# A nanobody meets a DUF433 protein

The starting design is a 125-residue nanobody that rests its three binding loops (the CDRs) and part of its framework against a mostly helical surface of the target, a bacterial DUF433 domain-containing protein.

Target sequence: MSRLDRITSDPQICHGQPVVRGLRMPVQNILEMMASGMSREEILDDYPDLESDDLLAALEFGALAAGGHTVVTVNAA

Starting design: QVQLVESGGGLVQAGGSLRLSCAASGSTSGIIFMGWYRQAPGKQRELVAAILPGGETFYADSVKGRFTISRGNAKNTVYLQMNSLSVEDTAVYYCAALVNLSGGPISFGSLYAYWGQGTQVTVSS

Backbone model:
């Protein structure tokens, strides 16, 4: 199972933004926390529904999906 | 704009080591992370390791304990030390930098990824 399978999009969740595992946690929010200097431990402590592999998925998806005009398919690899 | 140039790939025997380098040039403000991805023939490109500006590192489970990502003194160069290589590590390795171009809060439309040209790593058994 690919880490990218953790990234999903549903119009009823966060306005269809890519989220991790259907949680109300957009990938961009995870990236913003990392960019602000939060550690892995701080993020997981603050958001106990998140898992370490969700952070990896956000990093992987962010670079693969960024910079293009193509919206990345979120439902499947 | 960021330009990334990889080096250090090649042919190595199983059990051996290689060190990849990625030099970033241009406008490097706004970098969220730099990292290494790899793509084997017929497979999706996957994250191998990432390093954040504060120095925190992330690794795929498949390479944890064998690979080490680090940053050079100038902070515009990242390295991937690959030890205990096996044939399953054979792939083209790409350096990437994810940048927030907004000058403010991240939105998904403000993210831009820069990629190097790729460097081949081939592990022979």
């Amino acid at each position: 199972m690919s880490r990218l399978d953790r990234i999903t999009s549903d119009p009823q969740i966060c306005h269809g933004q890519p989220v991790v595992r259907g949680l109300r946690m957009p990938v961009q929010n995870i990236l913003e926390m990392m960019a602000s200097g939060m550690s892995r431990e701080e993020i997981l402590d603050d958001y106990p529904d998140l898992e370490s592999d969700d952070l990896l998925a956000a990093l992987e998806f962010g670079a693969l999906a960024a910079g293009g005009h193509t919206v990345v398919t979120v439902n499947a690899a | 704009q960021v330009q990334l140039v990889e080096s250090g790939g090649g042919l190595v025997q199983a059990g051996g080591s290689l060190r990849l380098s990625c030099a970033a040039s241009g406008s490097t403000s706004g970098i969220i992370f730099m990292g290494w991805y790899r793509q084997a023939p017929g497979k999706q490109r996957e994250l191998v390791a990432a390093i954040l500006p504060g120095g925190e590192t992330f690794y795929a489970d498949s390479v944890k304990g064998r690979f080490t990502i680090s940053r050079g003194n100038a902070k515009n160069t990242v390295y991937l030390q690959m030890n205990s290589l096996s044939v399953e590590d054979t792939a083209v390795y790409y350096c990437a930098a994810l940048v927030n171009l907004s000058g403010g809060p991240i939105s998904f439309g403000s993210l831009y990824a820069y990629w190097g040209q790729g460097t081949q790593v081939t592990v022979s058994s």

Numbering runs sequentially along each chain and follows no antibody scheme. Every structure here, and every verdict on binding, is computed rather than measured.

The binder's F33, Y37 and W115 lie along the target helix carrying L59, A63 and L64. In CDR2, F58 settles among target M34, L55, L56 and L59, while the binder's E56 forms a salt bridge with target R40. CDR3 places I106 against target L31 and E32, and F108 against target F61.

Each variant makes substitutions in the working design, the best binder so far.

## CDR1 and CDR2

What happens to binding with F to L at position 33, A to K at 50, E to A at 56 and T to I at 57?

Prediction: It likely falls sharply. No reliable bound structure emerges. Alanine cannot keep the salt bridge to target R40, and lysine brings a charge near target L59, so either could contribute.

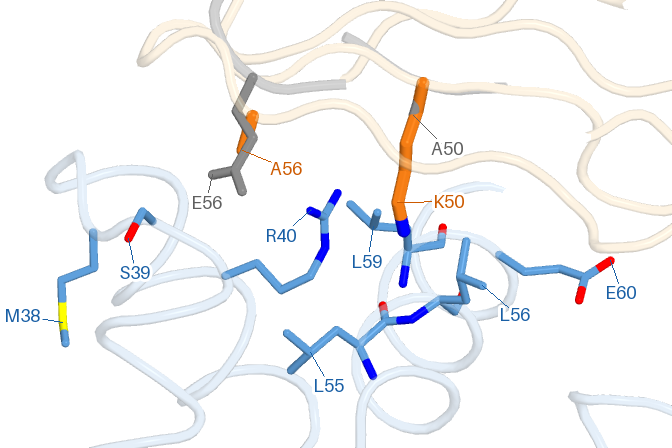
E to A at 56 and A to K at 50, overlaid on the earlier pose near target R40 and L59, with old side chains gray, new ones orange and target residues blue. Throughout, dashed lines are the polar contacts of just the one model drawn; only those that persist from model to model count as bonds in the text.

How do F to N at position 58 and S to T at 107 affect recognition of the target?

Prediction: Recognition suffers badly. The binder can no longer be placed with confidence. Its S107 only grazed target Q28, so the likelier cause is putting a small polar amide where a ring covered a hydrophobic patch.

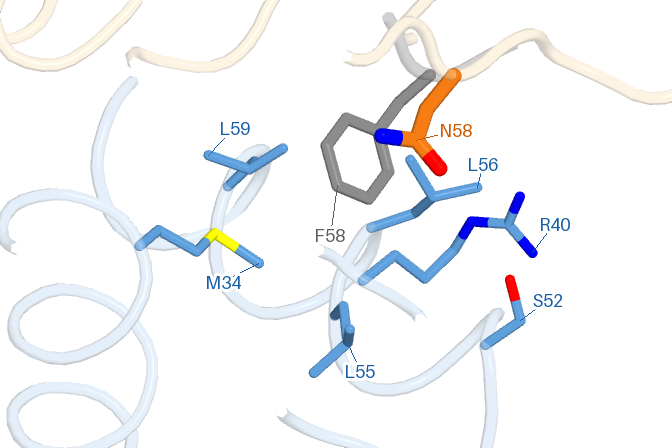
F to N at 58, with target M34, L55, L56 and L59.

Does the variant with L to F at position 52 bind more tightly than the working design?

Prediction: No, less tightly. The ring reaches beyond target M34 to A35 and L59, but the binder's I32 loses target A35, its Y37 loses target L64, and its E56 loses a hydrogen bond to the backbone of target R40. Those losses may outweigh the extra packing.

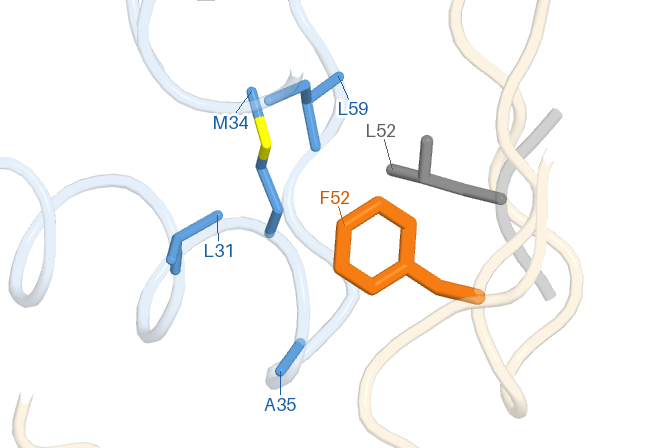
L to F at 52, with target M34, A35 and L59.

What does F to Y at position 33 do to binding?

Prediction: It likely goes up, and this becomes the working design. The ring still lies against target L59, and its new hydroxyl hydrogen-bonds to that residue's backbone, taking over from the binder's Y37. Tyrosine seems to suit a spot offering both a greasy side chain and a polar backbone.

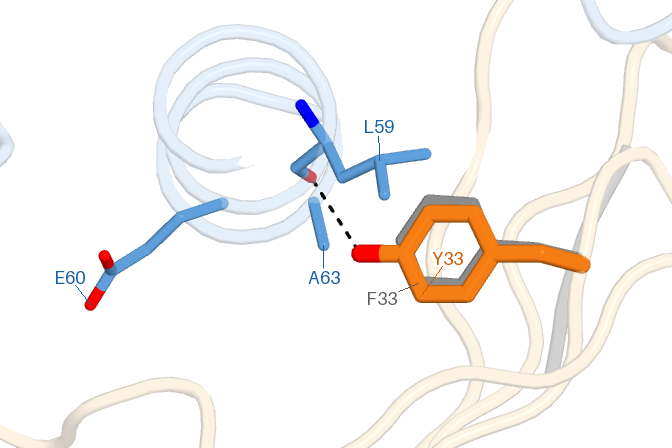
F to Y at 33, with target L59, E60 and A63.

## CDR3 and the other loops

How does G to S at position 109 affect recognition?

Prediction: It looks essentially the same. Neither residue makes lasting contact with the target, and the working design keeps glycine.

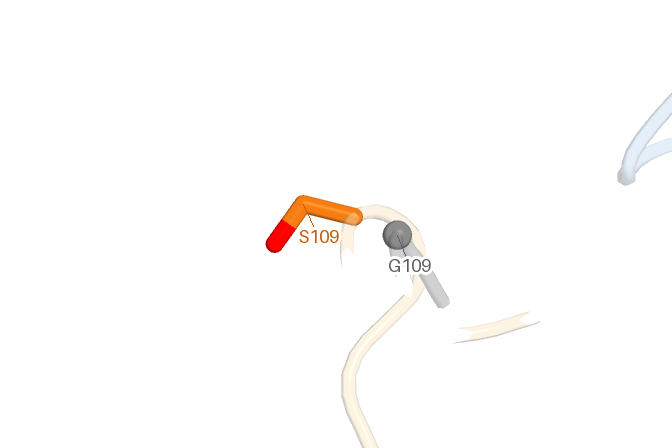
G to S at 109, with no target residue near enough to draw.

Is binding tighter with L to T at position 52, P to A at 105, I to L at 106 and Y to V at 112?

Prediction: No, it is weaker. Leucine preserves the old contacts with target L31 and E32, and position 105 stays peripheral. Threonine lets go of target M34 and valine only brushes target G67, so these smaller side chains may be responsible.

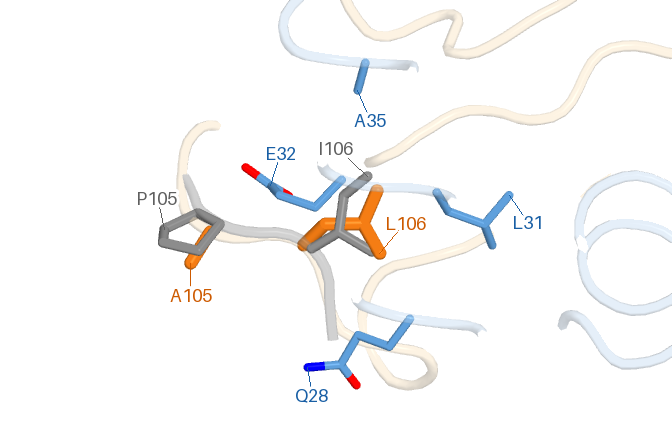
I to L at 106 and P to A at 105, with target Q28, L31 and E32.

What happens to binding with A to L at position 50, L to M at 52, Y to V at 59 and A to W at 113?

Prediction: It likely drops steeply. There is no dependable complex to inspect. The alanines sat beside target L59 and A63, where bulkier replacements may not fit.

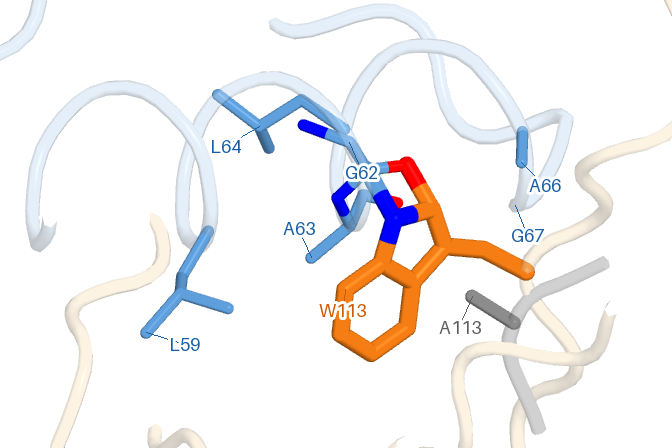
A to W at 113, with target G62, A63 and L64.

How does recognition respond to Y to F at position 33 and E to Q at 56?

Prediction: It suffers. Glutamine hydrogen-bonds to the backbone of target M38 and R40 but cannot form the salt bridge. Phenylalanine gives up the hydroxyl's bond to target L59, undoing the earlier gain, which alone might explain the decline.

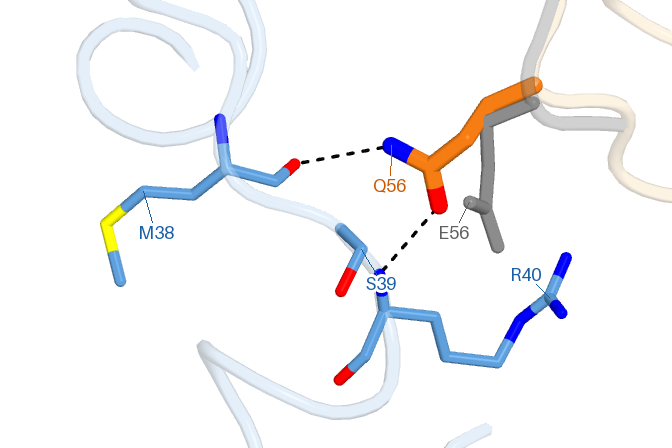
E to Q at 56, with target M38, S39 and R40.

Does the binder hold more tightly with E to Q at position 56, F to A at 58, P to L at 105 and I to A at 106?

Prediction: No, far less tightly. Its placement becomes uncertain. The alanines plausibly strip hydrophobic packing from separate patches, around target M34 and target L31.

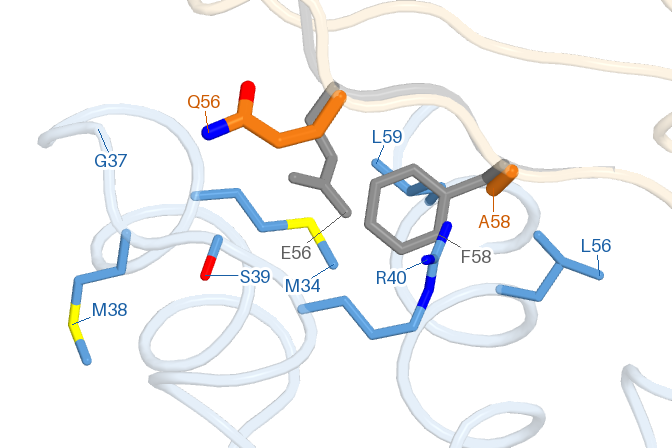
F to A at 58 and E to Q at 56, overlaid on the earlier pose near target M34, R40 and L59.

What becomes of binding with L to I at position 52, F to G at 58, F to L at 108 and A to W at 113?

Prediction: It likely goes far down. No convincing arrangement is found. Glycine removes the ring beside target M34, and tryptophan may crowd target A63, but their effects cannot be separated.

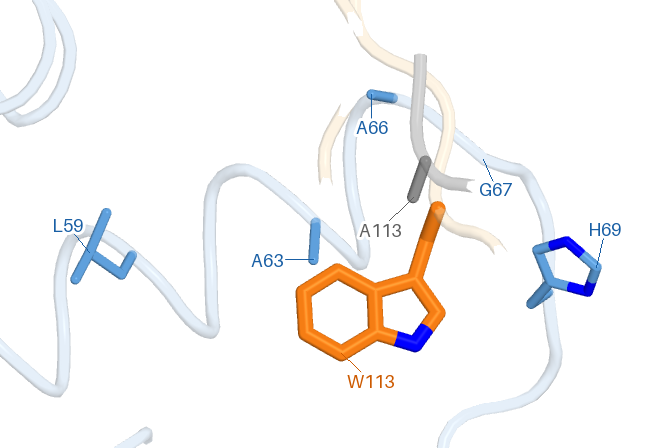
A to W at 113, with target A63, A66 and G67.

## Around the target's G37 to S39 loop

How is recognition affected by L to F at position 52, E to N at 56, G to S at 109 and S to N at 110?

Prediction: It improves, and all four substitutions carry forward. The binder's F52 adds target A35 and L59 to its contact with M34. Asparagine at 56 trades the bonds to target R40 for hydrogen bonds to the backbone of target G37 and M38. Positions 109 and 110 stay clear of the target. Since F52 alone was unfavorable, it may depend on N56, though no variant isolates that pair.

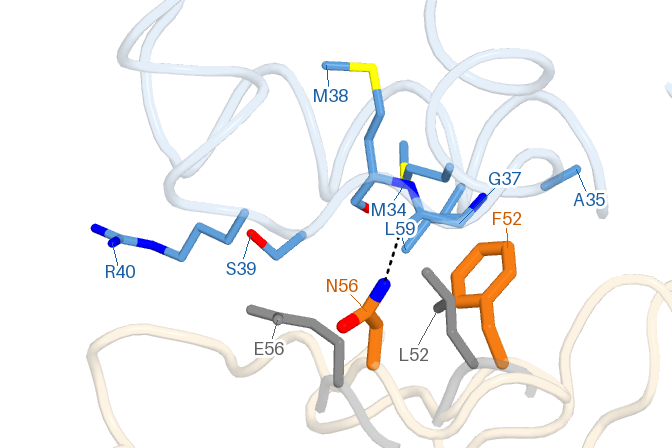
E to N at 56 and L to F at 52, with target M34, A35, G37 and M38.

Do N to S at position 56 and F to N at 58 tighten binding?

Prediction: No, they weaken it greatly. The bound structure is again unreliable. Serine may be too short to reach the target loop, and asparagine probably covers target M34 and L59 poorly.

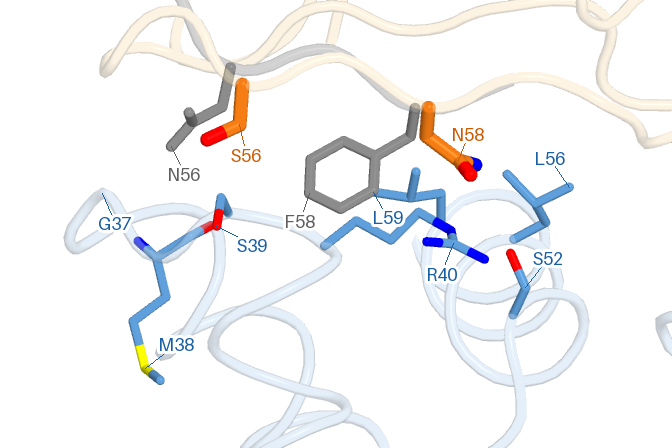
F to N at 58 and N to S at 56, overlaid on the earlier pose near target G37, M38, R40 and L59.

What happens to binding with N to L at position 56 and Y to S at 112?

Prediction: It likely goes down. Leucine rests against target G37, M38 and S39, but its side chain cannot hydrogen-bond to their backbone. Serine loses tyrosine's contact with target G68 and H69. Either loss could matter.

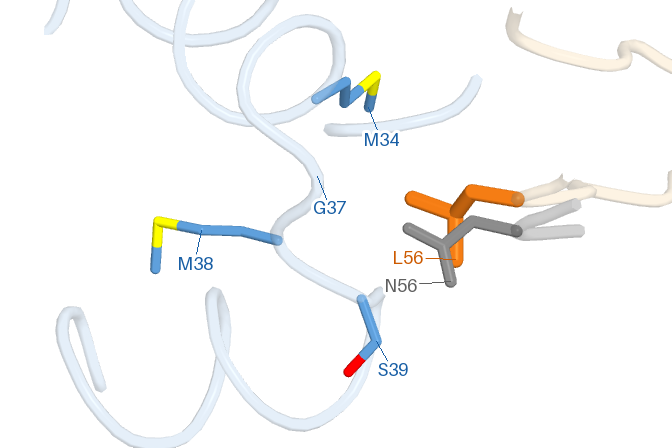
N to L at 56, with target G37, M38 and S39.

## The CDR3 and CDR2 flanks

What is the effect on recognition of F to T at position 108 and Y to Q at 112?

Prediction: Recognition improves, and both join the working design. The binder's T108 gives up target P18 but keeps V27, Q28 and F61, and its backbone gains a hydrogen bond to Q28. Glutamine leaves target G68 and H69, while the binder's Y37 regains target L59, A63 and L64. Smaller side chains may let the binder settle better, though neither was tried alone.

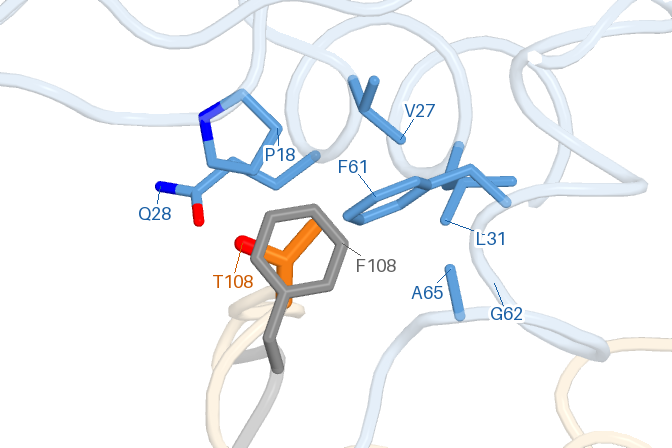
F to T at 108, with target V27, Q28 and F61.

Does the variant with Y to W at position 59 bind more tightly?

Prediction: No, about as tightly, so it is not kept. Tyrosine skimmed target L56, whereas tryptophan leans on target R40. The added contact brings no evident benefit.

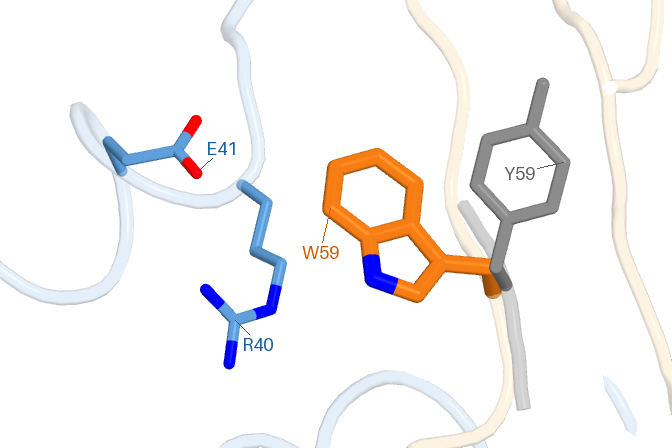
Y to W at 59, with target R40 and E41.

Where does binding go with F to L at position 58, L to S at 98, T to Q at 108 and L to F at 111?

Prediction: It likely falls a long way. The binder's L58 still meets the hydrophobic patch, and its F111 adds target L31 and G62. However, serine loses target G62, and glutamine exchanges target V27, Q28 and F61 for P18. The damage may be shared among several positions.

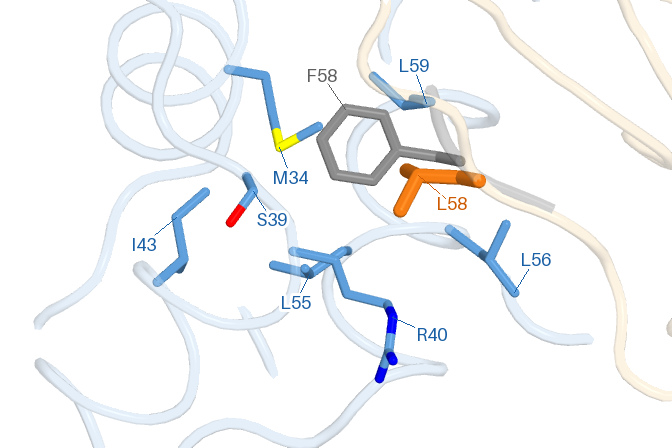
F to L at 58, with target M34, R40, I43 and L59.

How does recognition fare with F to S at position 52, I to T at 106, T to I at 108 and L to I at 111?

Prediction: It suffers heavily. Serine scarcely reaches target M34 and loses A35 and L59. Binder positions 106 and 108 still touch the target but lose their backbone hydrogen bonds to its E32 and Q28, while 111 keeps target A66. Both loops probably loosen, and the working design stands.

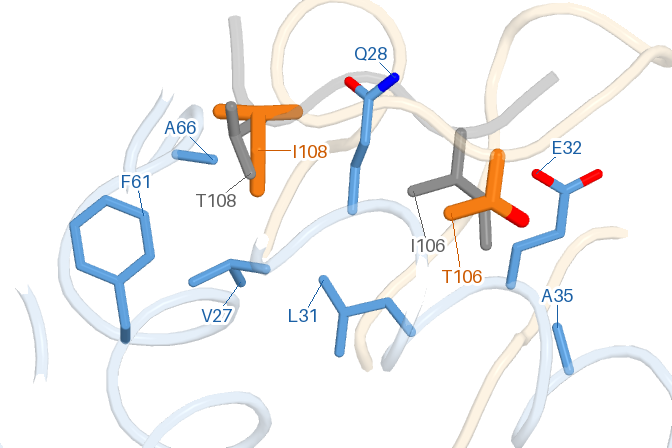
T to I at 108 and I to T at 106, with target Q28, L31, E32 and F61.

## What this target wants

The best design overall is predicted to bind far better than the start, with a confidently modelled interface. It carries F to Y at position 33, L to F at 52, E to N at 56, F to T at 108, G to S at 109, S to N at 110 and Y to Q at 112.

Final design: QVQLVESGGGLVQAGGSLRLSCAASGSTSGIIYMGWYRQAPGKQRELVAAIFPGGNTFYADSVKGRFTISRGNAKNTVYLQMNSLSVEDTAVYYCAALVNLSGGPISTSNLQAYWGQGTQVTVSS

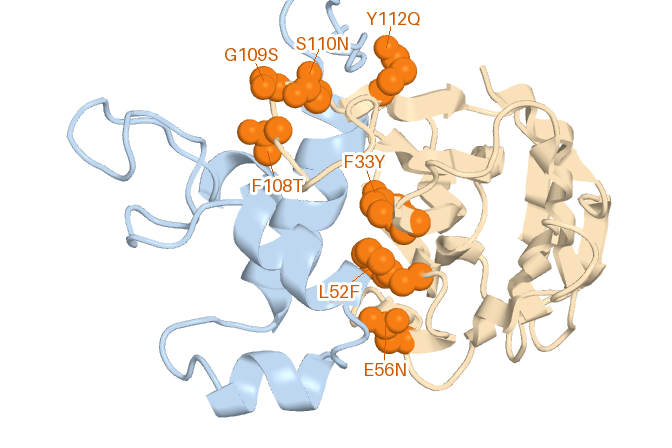
The final complex, with the target pale blue, the binder pale orange and side chains that differ from the start as orange spheres.

The predictions favor aromatic cover over target M34 and L59. That means phenylalanine at binder position 58, tyrosine at 33 to add a hydrogen bond to the target backbone, and phenylalanine at 52, which was favored only in a combination that included N56. At 56, they favor a polar side chain able to bond to the target's backbone, and the salt bridge appears dispensable.

In CDR3, the favored arrangement has hydrophobic I106 and compact T108, their backbones bonded to target E32 and Q28. The binder's Y37, L47, A113 and W115 line the target helix from L56 to L64, although the framework residues among them were never varied. Binder positions 59 and 109 tolerated the single substitutions tried.

The predictions argue against replacing the binder's F58, enlarging its A50 or A113, or putting a small polar residue at 52. Every such variant fared worse, but each carried other substitutions, so these warnings remain inferences.